# An antibody Fv against ribosome-binding factor A, swap by swap

The starting design is an antibody Fv that sits across two helices and an adjoining loop of ribosome-binding factor A from Desulfarculaceae. All structures and binding effects here are a prediction model's educated guesses, not measurements.

Target: MGARRTRRVGNLILAELAELLLRRVKDPRLEGLTLTAVDVSPDLHQAKVFYSLLDPQRQPQVEAGFAAAAPFLRRELAARLRIKTLPRLEAVFDGSIVRGLAMDELIKKARQADGESAAGQDAAPADEPDDA

Starting design: VH: EVQLVQSGAEVKKPGSSVKVSCKASGYIFSDYPISWVRQAPGQGLEWMGEISLLFDTTYYAQKFQGRVTITADESTSTAYMELSSLRSEDTAVYYCARETKRSGKFHYWGQGTLVTVSS VL: NFMLTQPHSVSESPGKTVTISCTRSSGSIDSNMLQWYQQRPGSAPTTVIYRGSNRRSGVPDRFSGSIDSSSNSASLTISGLKTEDEADYYCQSYDWDTFSIVFGGGTKLTVL

Numbering runs sequentially along each chain rather than by an antibody scheme. Binder residues are marked heavy or light, and unmarked residues are the target's.

Heavy D31 pairs with R4 and R8 on the target's N-terminal helix, while heavy L54 and F55 cover a hydrophobic patch around V9. In the target loop, R82 forms salt bridges with heavy E50 and E99 and rests against light Y94 and F99. Light W96 lies on the helix just before that loop.

## The light-chain edge and the N-terminal helix

Light Y94I replaces the tyrosine lying against R82. When you put it into the binder, predicted affinity falls, so the start remains the current lead. The variant cannot be placed reliably on the target, but a branched side chain may support arginine less well than a flat ring.

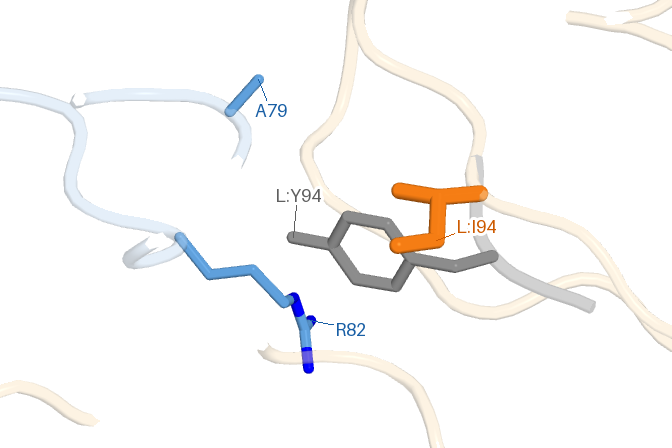
Light Y94I near target A79 and R82, with the old side chain gray, the new one orange and target residues blue. Only one of the repeated predictions is pictured each time, with dashes for its possible hydrogen bonds; a bond that most other predictions lack is treated as absent in the text.

Consider light R51F with light R56K, replacing two arginines that make no consistent target contact. Relative to the current lead, predicted affinity is lowered. No dependable binding arrangement emerges, and the contacts do not explain the loss.

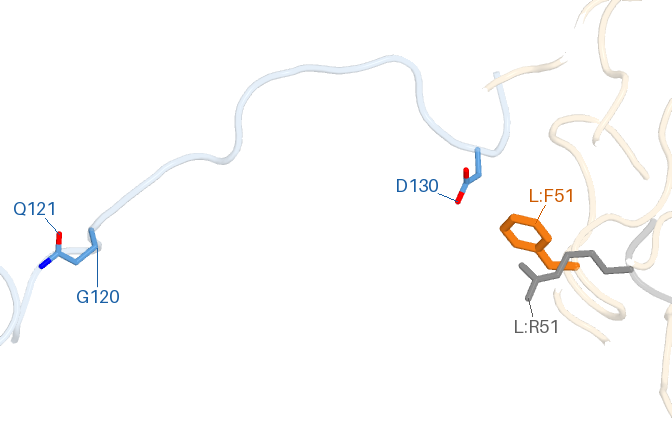
Light R51F with target G120, Q121 and D130.

Heavy D31N and L54I change the aspartate pairing with R4 and R8 and the leucine touching R5, R8 and V9. This variant is predicted to perform worse than the current lead. Its placement is uncertain, and either the lost charge or the altered branching could be responsible.

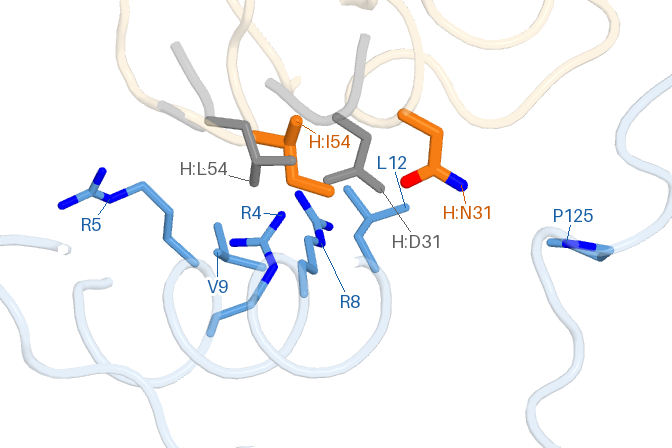
Heavy D31N and L54I with target R4, R5, R8 and V9.

## The surface around E16 and R80

Light N32Y replaces an asparagine with no regular partner on the target. With this swap, predicted affinity rises, and the variant becomes the current lead. The tyrosine hydrogen-bonds to E16 and lies against E19 and R80. Its reach across both helices apparently outweighs the loss of a hydrogen bond from heavy Y59 to the K84 backbone.

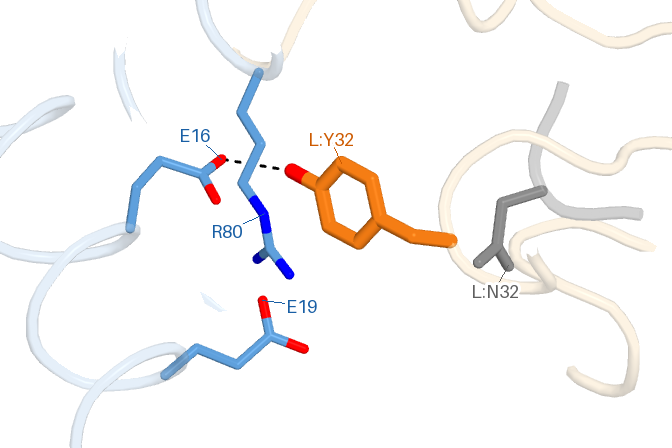
Light N32Y with target E16, E19 and R80.

Take heavy R102T together with light M33F. In the current lead, the arginine forms salt bridges with E16 and E19, while the methionine has no lasting contact. Predicted affinity is raised sharply, and both swaps carry forward. The threonine hydrogen-bonds to the R80 backbone and touches L81, and the phenylalanine covers A79 and R80, although heavy F55 leaves L12 and heavy T100 leaves D131. A closer fit on this helix may be worth more than the salt bridges, but neither swap can be credited alone.

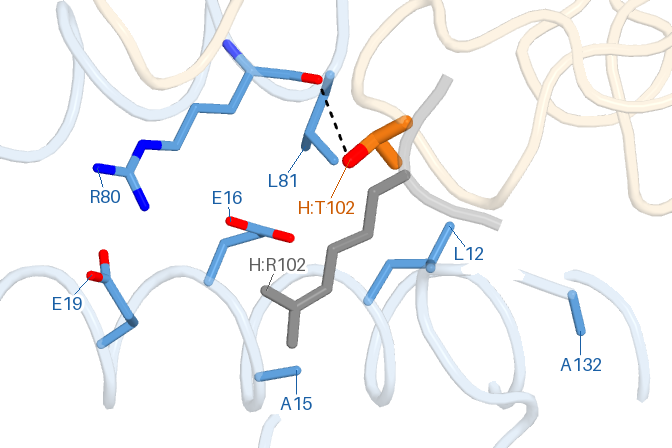
Heavy R102T with target E16, E19, R80 and L81.

## The target's arginines and their neighbors

Heavy D31R and light F99W replace the aspartate that pairs with R4 and touches R8, and the ring spanning R82, I83 and K84. The variant is expected to perform far worse than the current lead. The tryptophan keeps the same partners. The new arginine reaches D127 but sits beside positively charged R8, and heavy I28 loses R4. Repulsion is a plausible cause, though the larger ring may contribute.

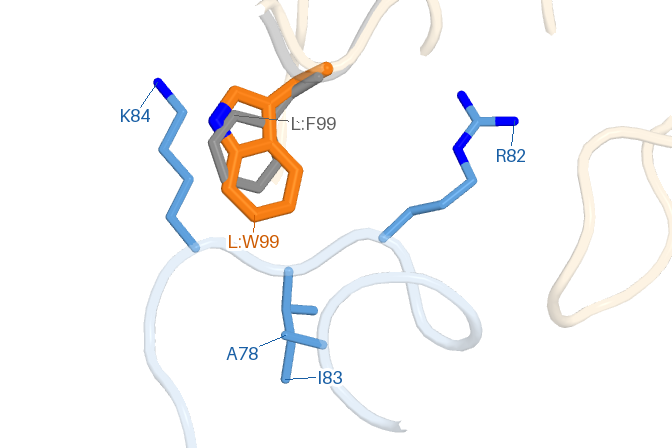
Light F99W with target R82, I83 and K84.

Heavy G104R changes a glycine that grazes R82, and light Y32H changes the tyrosine contacting E16 and R80. When you put both in, predicted affinity falls steeply. The histidine keeps R80 but loses the E16 hydrogen bond, and the new arginine presses against R82. The missing bond and the adjacent like charges probably both hurt.

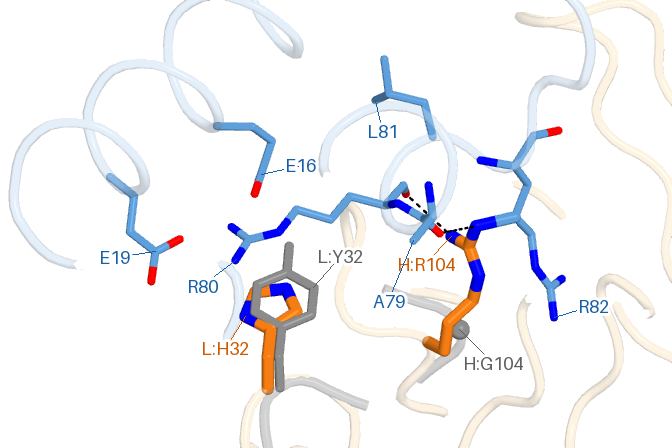
Light Y32H and heavy G104R with target E16, R80 and R82.

Consider light Y32Q with light F33W. Both old rings touch R80, with the tyrosine also bonding to E16 and the phenylalanine covering A79. Modelled affinity is lowered relative to the current lead. The tryptophan retains A79 and R80, but the glutamine finds no stable partner and the binder shifts. Losing the tyrosine's contacts may explain this, as may the extra bulk next door.

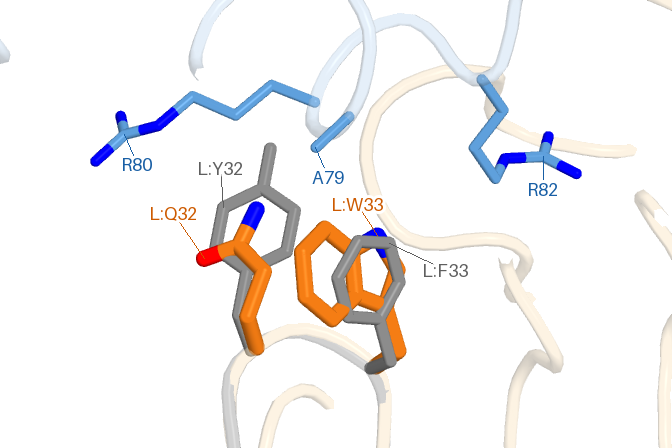
Light Y32Q and F33W near target A79, R80 and R82, with the old binder overlaid on the new pose.

## The acidic tail and the hydrophobic patch

Heavy T100H replaces a threonine that just brushes D130 in the target's tail. The variant is predicted to perform on par with the current lead and is not kept. The histidine rests on E128 and hydrogen-bonds to it, but the tail is probably flexible, so this contact may be worth little.

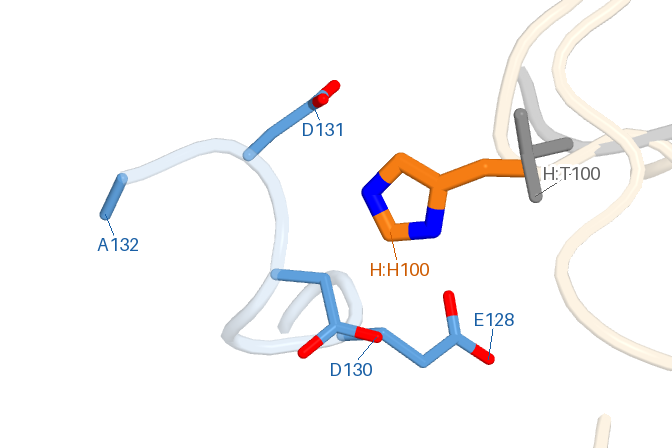
Heavy T100H with target E128, D130, D131 and A132.

Heavy L54W and T102Q replace the leucine nestled against R5, R8 and V9 and the threonine contacting L81 and the R80 backbone. With both in place, predicted affinity falls a long way. The tryptophan loses R5, and the glutamine bonds to the backbone of L81 instead of R80. The binder moves, separating heavy F55 from L81 and heavy R98 from E128. One or both side chains are probably too large for the existing fit.

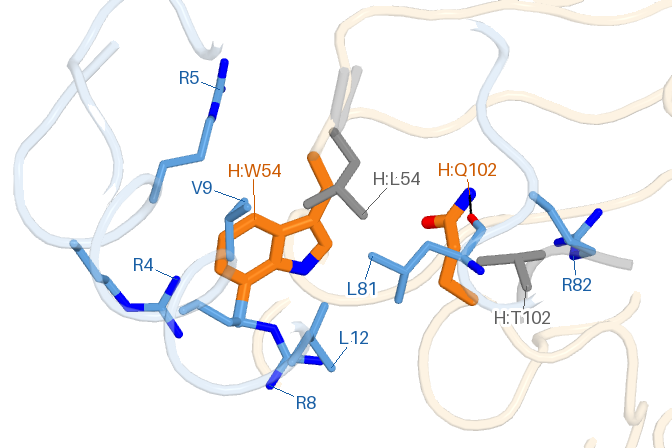
Heavy L54W and T102Q with target R5, R8, V9 and L81.

Now take heavy F55M with heavy G104W. The phenylalanine touches V9, L81 and I83, while the glycine scarcely reaches R82. Computed affinity is lowered. The methionine misses L81 and the tryptophan leans on R80. Heavy D31 and H107 gain contacts, but heavy R98, light F33 and light F99 lose some. Thinner hydrophobic coverage or crowding by the tryptophan could account for the drop.

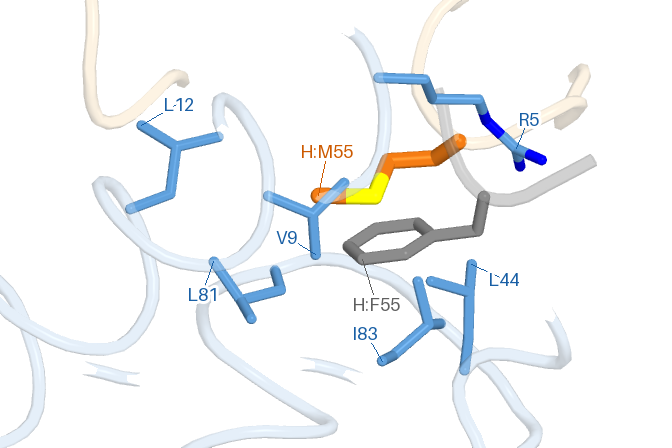
Heavy F55M with target V9, L12, L81 and I83.

## The light-chain aromatics and the R82 pocket

Light Y32W, on its own, replaces the tyrosine that bonds to E16 and lies on R80. This variant is predicted to perform worse than the current lead. The tryptophan only skims E16, and the salt bridge from heavy R98 to E128 disappears. Tyrosine's shape and hydroxyl seem to matter more than ring size.

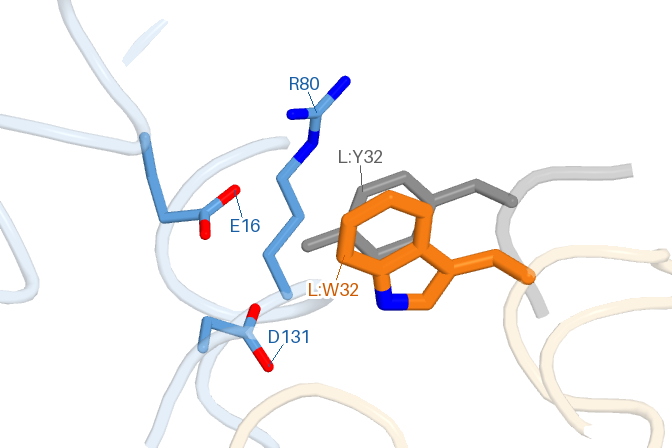
Light Y32W with target E16, R80 and D131.

Heavy K105G removes a lysine resting on D130, and light Y94I removes a ring that now touches A79 and R82. When you introduce the pair, predicted affinity falls. The glycine makes no sustained contact, and the isoleucine keeps only R82. Elsewhere, heavy F55 regains L12 while heavy L54 loses its packing with R5. The earlier result for light Y94I alone suggests it bears at least part of the cost.

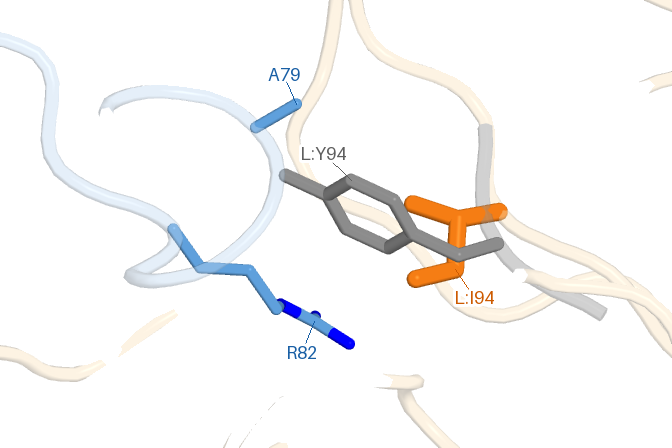
Light Y94I with target A79 and R82.

Consider heavy G104E with light Y32W, changing the glycine at the edge of R82 and the tyrosine on E16 and R80. Predicted affinity is neither clearly raised nor lowered, so the current lead stays. The glutamate forms a salt bridge with R82, and the tryptophan lies against E19 and R80. Since light Y32W alone fares worse, the glutamate appears to compensate, probably through that charge pair.

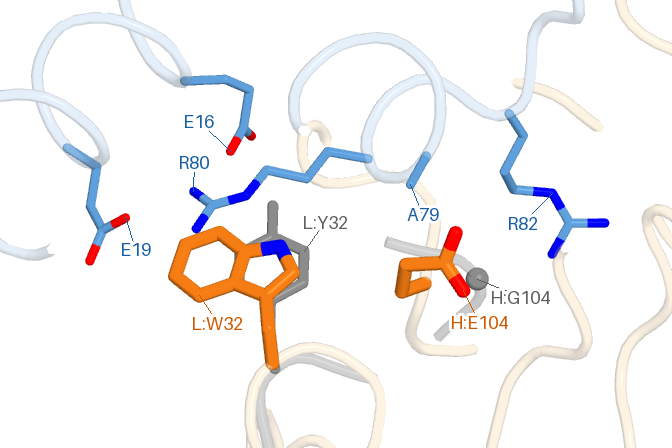
Light Y32W and heavy G104E with target E16, E19, R80 and R82.

Heavy P33R and K101Q replace a proline that hardly touches R82 and a lysine with glancing contacts to R8, L12 and the acidic tail. The variant is predicted to perform better than the current lead and takes its place. The arginine hydrogen-bonds to the L81 backbone and lies against R82, while the glutamine settles on L12. Heavy F55 also regains L12, and the backbones of heavy D31 and T102 bond to R8 and R82, respectively. These gains apparently outweigh the like charge beside R82, though each swap's share is unknown.

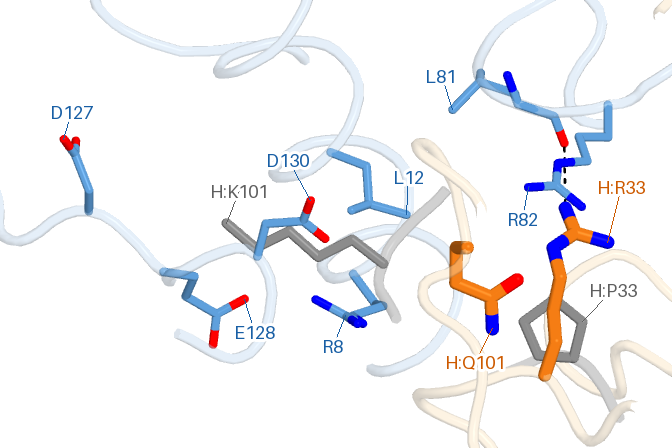
Heavy P33R and K101Q with target R8, L12, L81 and R82.

Light W96S shrinks the tryptophan covering A78 and A79. When you put it into the binder, predicted affinity holds, and the current lead is retained. The serine still touches A79, suggesting that the large ring adds little here.

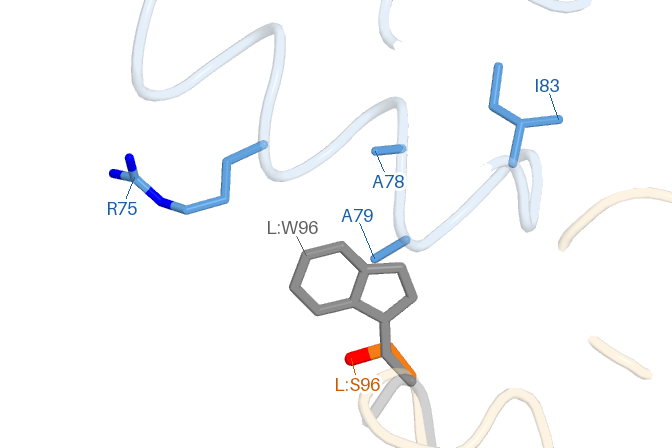
Light W96S with target R75, A78, A79 and I83.

## The whole interface

The best design overall carries heavy P33R, K101Q and R102T with light N32Y and M33F. It is predicted to bind far better than the start, and its interface is modelled with confidence.

Final design: VH: EVQLVQSGAEVKKPGSSVKVSCKASGYIFSDYRISWVRQAPGQGLEWMGEISLLFDTTYYAQKFQGRVTITADESTSTAYMELSSLRSEDTAVYYCARETQTSGKFHYWGQGTLVTVSS VL: NFMLTQPHSVSESPGKTVTISCTRSSGSIDSYFLQWYQQRPGSAPTTVIYRGSNRRSGVPDRFSGSIDSSSNSASLTISGLKTEDEADYYCQSYDWDTFSIVFGGGTKLTVL

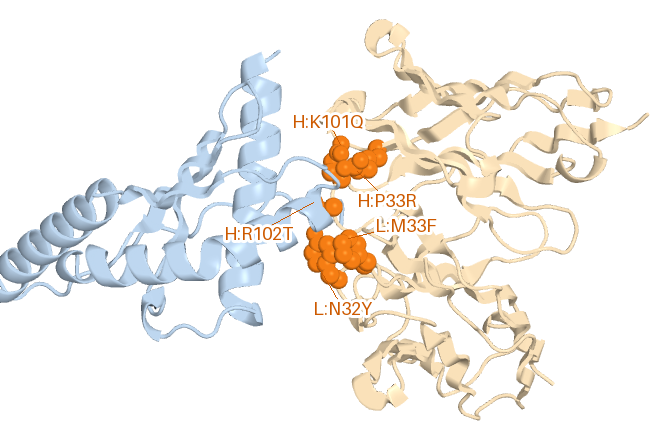
The final complex, with the target pale blue, the binder pale orange and side chains that differ from the start as orange spheres.

The predictions favor surrounding R82 with acids at heavy 50 and 99 and aromatic rings at light 94 and 99. On the N-terminal helix, they favor aspartate at heavy 31 facing R4 and R8, with leucine and phenylalanine at heavy 54 and 55 over the hydrophobic patch. Tyrosine at light 32, linking E16 to R80, is the best-supported single gain. Threonine at heavy 102 with phenylalanine at light 33 is favored as a pair, as is arginine at heavy 33 with glutamine at heavy 101. Heavy 100 and light 96 look more tolerant.

The variants to avoid, mostly on the evidence of paired swaps, remove the acid at heavy 31, enlarge heavy 54 and 102 beyond leucine and threonine, or give up the tyrosines at light 32 and 94. Charge near R82 depends on placement: glutamate looks more suitable than arginine at heavy 104, whereas arginine is accommodated at heavy 33, where it can bond to the target's backbone.